Researcher: The target is the FeS assembly SUF system protein from Bacteroidota.

Target sequence: MDENNPNQNTNTVSENYPVTEDRVIDAIRMVYDPELPVNVYDLGLIYEINITPPDEVHIVMTLTTPNCPSALTLPGEVETMVCSLPEVGKCTLEVTFDPPYTMDMMTDAAKLEMGLMY

Starting nanobody, numbered sequentially along the chain: QVKLEESGGGSVQAGGSLRLSCAASGHISRILAMGWFRQVPGKEREGVARISSILGTTWYADSVRDRFTISQDNAKNTVYLQMNSLKLEDTAIYYCTLRIRLPGVPLGYEDVWGQGTQVTVSS

All structures and binding effects discussed here are computed, not measured.

The first step is p.Tyr109Arg, in the binder's CDR3. What does the tyrosine touch, and how does arginine fare?

Modeller: Tyr109 rests against the target's Cys83 and Cys91 and hydrogen-bonds to the Cys91 backbone. Arginine ranks far worse, and no reliable binding pose emerges. A charged group is probably a poor match for the fairly nonpolar surface around these cysteines. The starting design remains the template, the best design so far, on which each step builds.

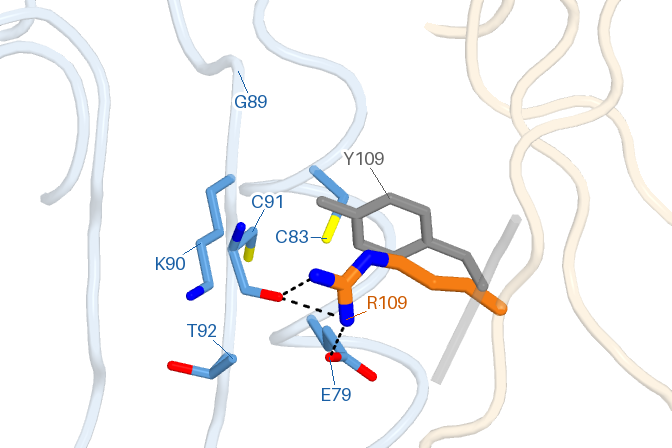
The p.Tyr109Arg site near target Glu79, Cys83 and Cys91, with the old side chain gray, the new one orange and target residues blue. The close-ups each come from a single predicted structure, whose polar contacts are dashed; the discussion ignores those that don't recur across predictions.

Researcher: What about p.Arg101Glu, in the same loop?

Modeller: Arg101 forms a salt bridge with the target's Glu79 and hydrogen-bonds to Thr80 and the Gly76 backbone. The substitution is expected to hurt and is not kept. Glutamate holds only the Thr80 bond, and the pose shifts: binder Ile54 leaves Thr80, Leu107 leaves Leu93, and Gly108 loses its backbone bond to Glu79. Placing a negative charge near Glu79 likely turns attraction into repulsion.

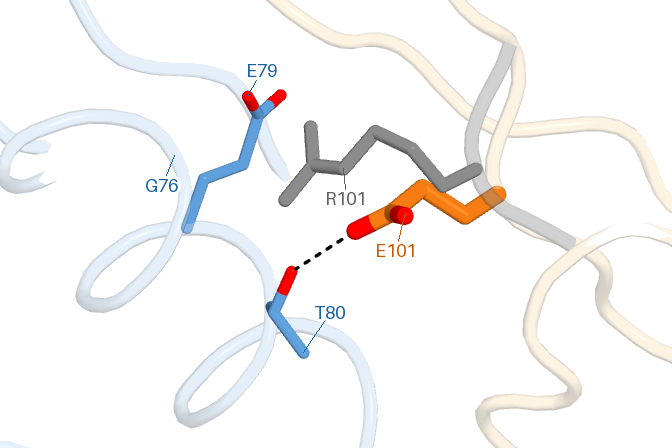
The p.Arg101Glu site with target Gly76, Glu79 and Thr80.

Researcher: In CDR2, how does p.Ser52Val do?

Modeller: Ser52 sits against the target's Ser84, hydrogen-bonding to both its side chain and its backbone. The variant underperforms badly in silico, with no dependable pose. Valine lacks the hydroxyl and adds a branch, so it probably crowds a close contact while giving up those bonds.

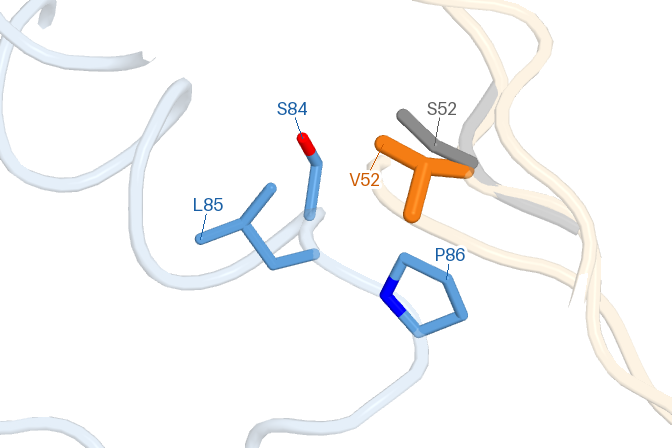
The p.Ser52Val variant laid onto the template's pose, beside target Ser84, Leu85 and Pro86.

Researcher: And p.Trp59Asp, further along CDR2?

Modeller: Trp59 lies against the target's Tyr17 and Pro86. With aspartate the design ranks far worse, and its placement on the target becomes uncertain. A broad aromatic face suits tyrosine and proline rings, and a small charged side chain presumably cannot replace it.

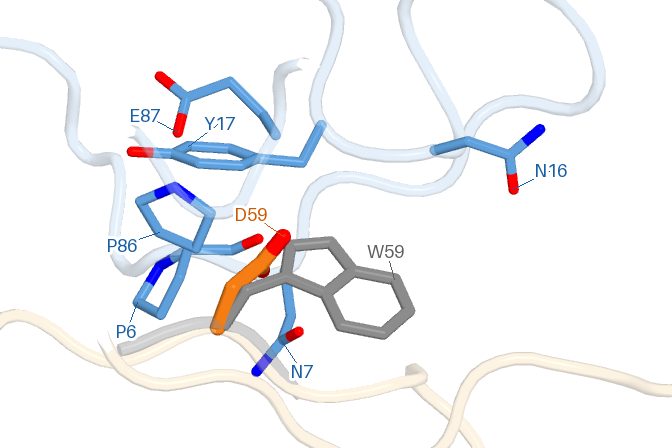
The p.Trp59Asp variant overlaid on the template's pose, near target Asn16, Tyr17, Pro86 and Glu87.

Researcher: What happens with p.Arg50Tyr?

Modeller: Arg50, also in CDR2, contacts the target's Pro86 and hydrogen-bonds to the backbone of Pro86 and Val88. Tyrosine is expected to hurt severely, and no convincing complex is predicted. Arginine's flexible reach and multiple donors suit a loop's backbone carbonyls, an arrangement that a rigid phenol is unlikely to reproduce.

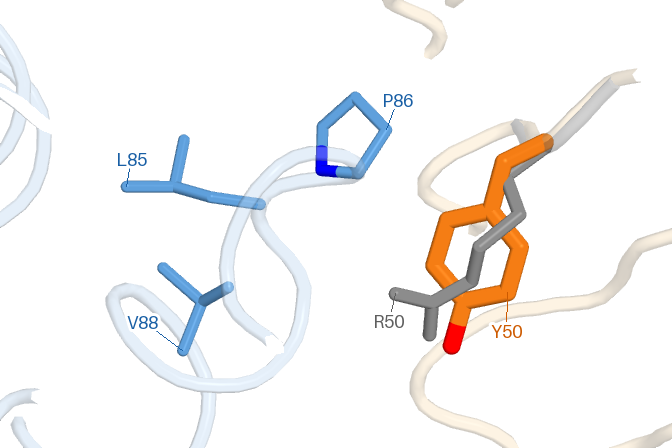
The p.Arg50Tyr variant placed on the template's pose, with target Leu85, Pro86 and Val88.

Researcher: Moving to CDR1, what does p.Leu32Gln do?

Modeller: Leu32 nestles against Thr80, Cys83 and Ser84 on a target helix. Glutamine ranks much worse and yields no trustworthy pose. The sizes are similar, so the likely problem is burying a polar amide where a hydrocarbon fits.

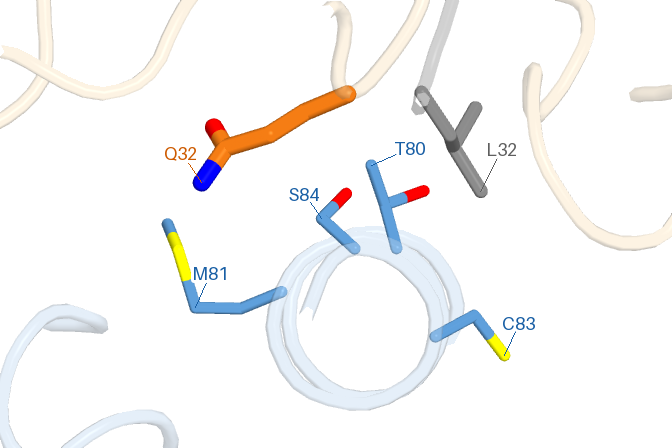
The p.Leu32Gln site with target Thr80, Met81, Cys83 and Ser84.

Researcher: How about p.Arg30Ser, nearby?

Modeller: Arg30 makes a salt bridge with the target's Glu77 and leans on Thr80. The variant ranks about level with the template, which stays unchanged. Serine has no lasting contact with the target, while binder Arg101 gains one with Gly76. The salt bridge appears dispensable, perhaps because water competes for it or because the new contact compensates.

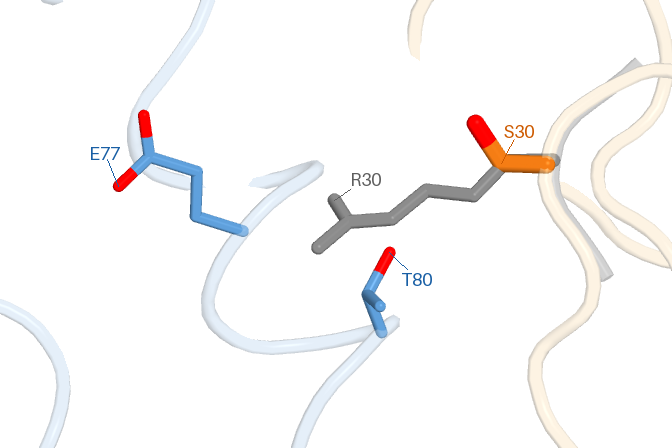
The p.Arg30Ser site with target Glu77 and Thr80.

Researcher: Back in CDR3, what comes of p.Pro106Ile?

Modeller: Pro106 only grazes the target's Gly76. The isoleucine variant outperforms the template in silico and takes its place. Ile106 reaches the target's Leu72, so the gain plausibly comes from a hydrophobic contact that the compact proline ring does not make.

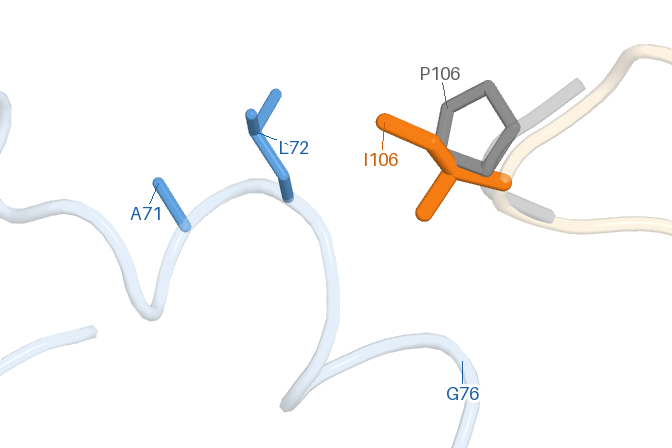
The p.Pro106Ile site with target Ala71, Leu72 and Gly76.

Researcher: With Ile106 in place, what about p.Gly108Leu?

Modeller: Gly108 hydrogen-bonds through its backbone to the target's Glu79. Leucine ranks far worse and is dropped. It hardly meets Glu79, and contacts in the other loops go too: binder Leu32 with Cys83, Ala33 with Ser84, and Leu55 with Met30. Glycine probably lets the backbone approach closely or bend in a way that leucine does not allow.

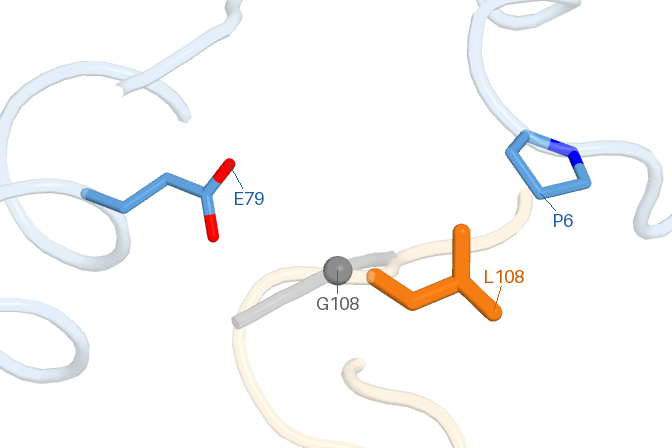
The p.Gly108Leu site with target Pro6 and Glu79.

Researcher: What does p.Ser52Ile give?

Modeller: The template still has Ser52 hydrogen-bonded to the target's Ser84. Isoleucine is expected to hurt greatly, and the model finds no credible pose. Like valine, it is branched and has no hydroxyl, which suggests the same mix of crowding and lost bonds.

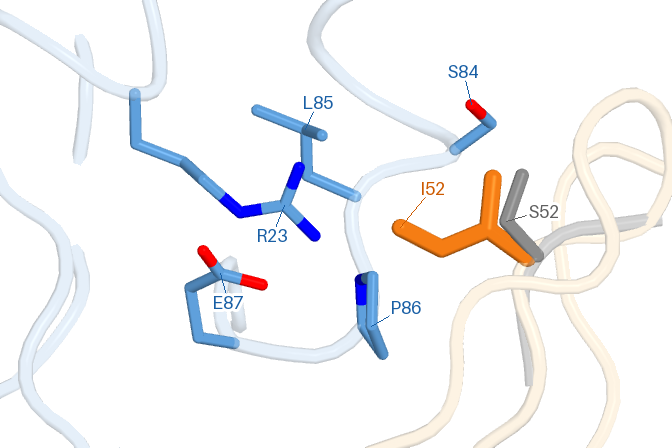
The p.Ser52Ile variant laid onto the template's pose, near target Ser84, Leu85, Pro86 and Glu87.

Researcher: And p.Leu32Lys?

Modeller: This replaces the leucine lying on the target's Thr80, Cys83 and Ser84. The design underperforms by a wide margin in silico and has no well-defined pose. Lysine offers a hydrocarbon stem, but its charged tip would be costly to bury. Together with glutamine, it suggests that this position needs to be nonpolar.

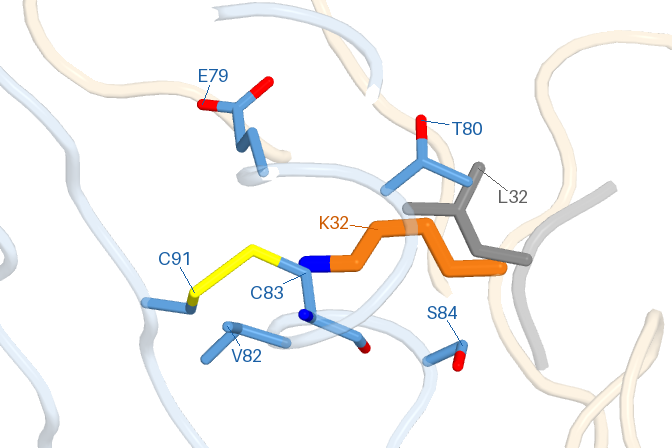
The p.Leu32Lys variant overlaid on the template's pose, near target Glu79, Thr80, Cys83 and Ser84.

Researcher: How does p.Tyr109Leu compare?

Modeller: Tyr109 still covers the target's Cys83 and Cys91, with its hydrogen bond to the Cys91 backbone. Leucine ranks better, so the template now carries both Ile106 and Leu109. The new side chain fits against Glu79 and Cys83, although the Cys91 contacts disappear and binder Ala33 no longer touches Ser84. Given the arginine result, uncharged packing against the helix seems to matter more here than the ring or its hydrogen bond.

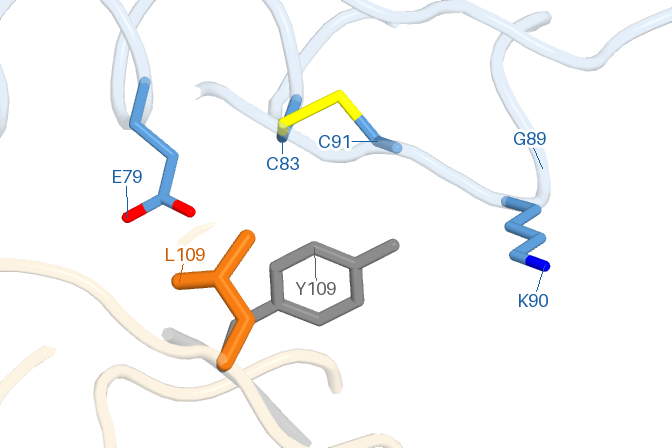
The p.Tyr109Leu site with target Glu79, Cys83 and Cys91.

Researcher: What about p.Ile51Phe, in CDR2?

Modeller: Ile51 just brushes the target's Pro86. The variant underperforms in silico and is set aside. Phenylalanine makes equally faint contact, but the pose moves. Binder Arg50 gains a salt bridge with target Asp55 and binder Leu55 meets target Leu85, while Ser52 loses its packing and side-chain bond with Ser84. The larger ring may displace the loop, and the new contacts apparently do not make up the loss.

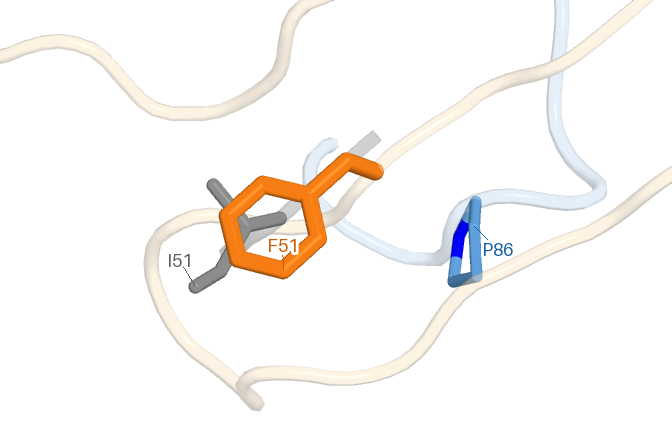
The p.Ile51Phe site with target Pro86.

Researcher: How does p.Ser52His fare?

Modeller: Here again the original serine sits close against the target's Ser84 and bonds to it. Histidine ranks far worse, leaving the pose unresolved. It can form hydrogen bonds, so polarity alone seems insufficient. Valine, isoleucine and histidine are all larger than serine, which points to a tight space suited to a small hydroxyl side chain.

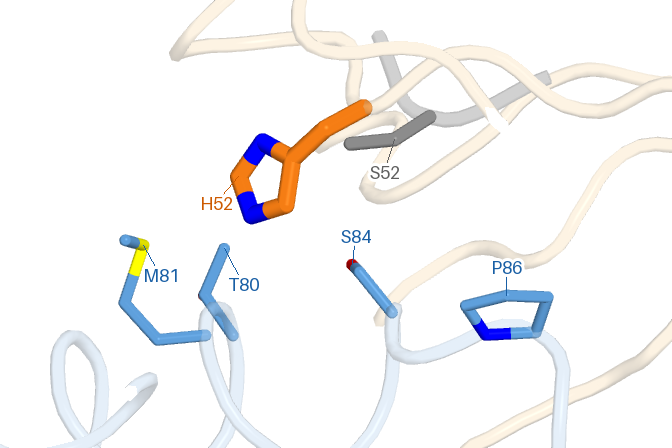
The p.Ser52His variant placed on the template's pose, with target Thr80, Met81, Ser84 and Pro86.

Researcher: What is the effect of p.Arg30Lys?

Modeller: In the current template, Arg30 merely skims the target's Thr80. Lysine is expected to make little difference and is not adopted. It touches Thr80 just as lightly. As with serine, this suggests that the position contributes little to the interface.

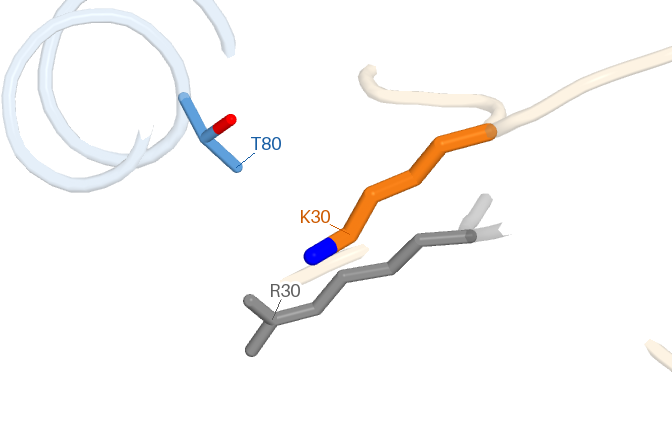
The p.Arg30Lys site with target Thr80.

Researcher: And p.Thr58Val, in CDR2?

Modeller: Thr58 has only glancing contact with the target's Pro86. The two designs rank about the same, so threonine stays. Valine lightly touches Tyr17 as well as Pro86. Swapping a hydroxyl for a methyl preserves the shape, and probably matters little with so little contact.

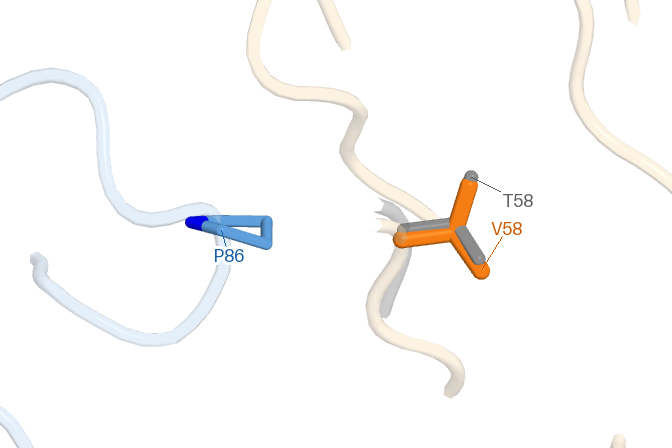
The p.Thr58Val site with target Pro86.

Researcher: What does p.Ile100Val do, in CDR3?

Modeller: Ile100 has no persistent contact with the target. The substitution is expected to help and joins the template. Valine makes no steady contact either, so the contacts do not explain the gain. The smaller side chain might let CDR3 settle differently, but that is conjecture.

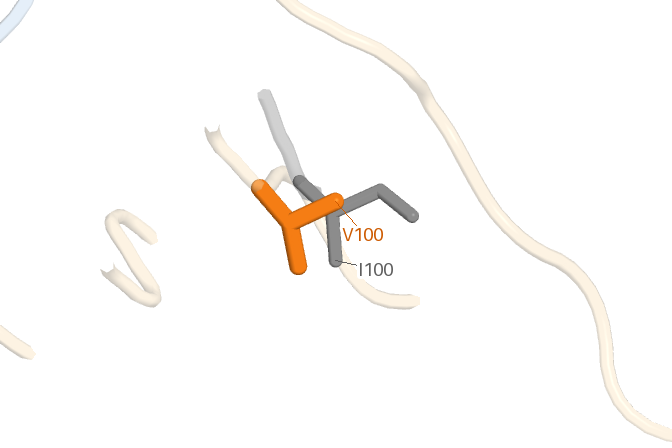
The p.Ile100Val site, with no target residue close enough to be drawn.

Researcher: Which design comes out best overall?

Modeller: The one combining p.Pro106Ile, p.Tyr109Leu and p.Ile100Val, all in CDR3. It ranks far better than the starting nanobody, and its interface is predicted with confidence.

Its sequence is: QVKLEESGGGSVQAGGSLRLSCAASGHISRILAMGWFRQVPGKEREGVARISSILGTTWYADSVRDRFTISQDNAKNTVYLQMNSLKLEDTAIYYCTLRVRLPGVILGLEDVWGQGTQVTVSS

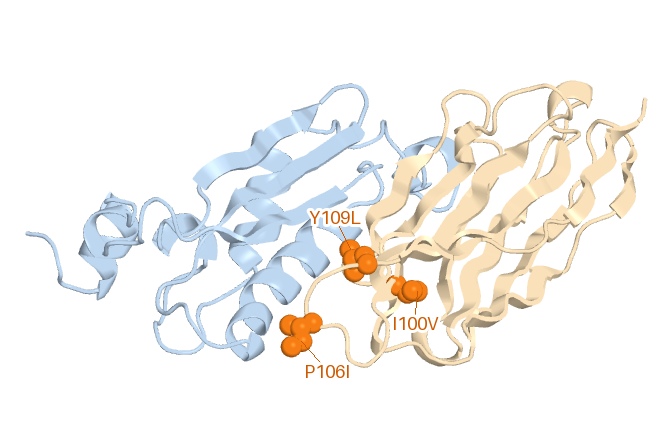
The whole final complex, with the target pale blue, the binder pale orange and side chains that differ from the start as orange spheres.

Researcher: So what does this target want from a binder?

Modeller: The predictions favor a close fit along the target's helical stretch from Leu72 to Ser84 and the loop that follows. On the binder, that means nonpolar side chains at Leu32, against Thr80, Cys83 and Ser84, at Ile106, against Leu72, and at Leu109, against Glu79 and Cys83. Trp59 supplies a broad ring over Pro86.

The favored polar contacts are Arg101 pairing with the target's Glu79, Arg50 bonding to the Pro86 backbone, and the small Ser52 bonding to Ser84. Gly108 is best left without a side chain, so its backbone can reach Glu79.

Other binder residues contribute in the model but are not varied. Ile54 and Leu55 cover the target's Met81, Leu107 meets Pro75, Glu79 and Leu93, and Arg99 bonds to the backbone of Cys83 and Gly89. Thr57 contacts Tyr17 and Pro86, while framework Tyr60 and Arg65 bond to Asn16.

The predictions argue against added bulk at binder positions 51, 52 and 108, polar or charged groups at 32, arginine at 109, tyrosine at 50, and acidic residues at 59 or 101. Positions 30 and 58 tolerate the substitutions tried, and valine is preferred to isoleucine at 100 despite making no steady contact with the target.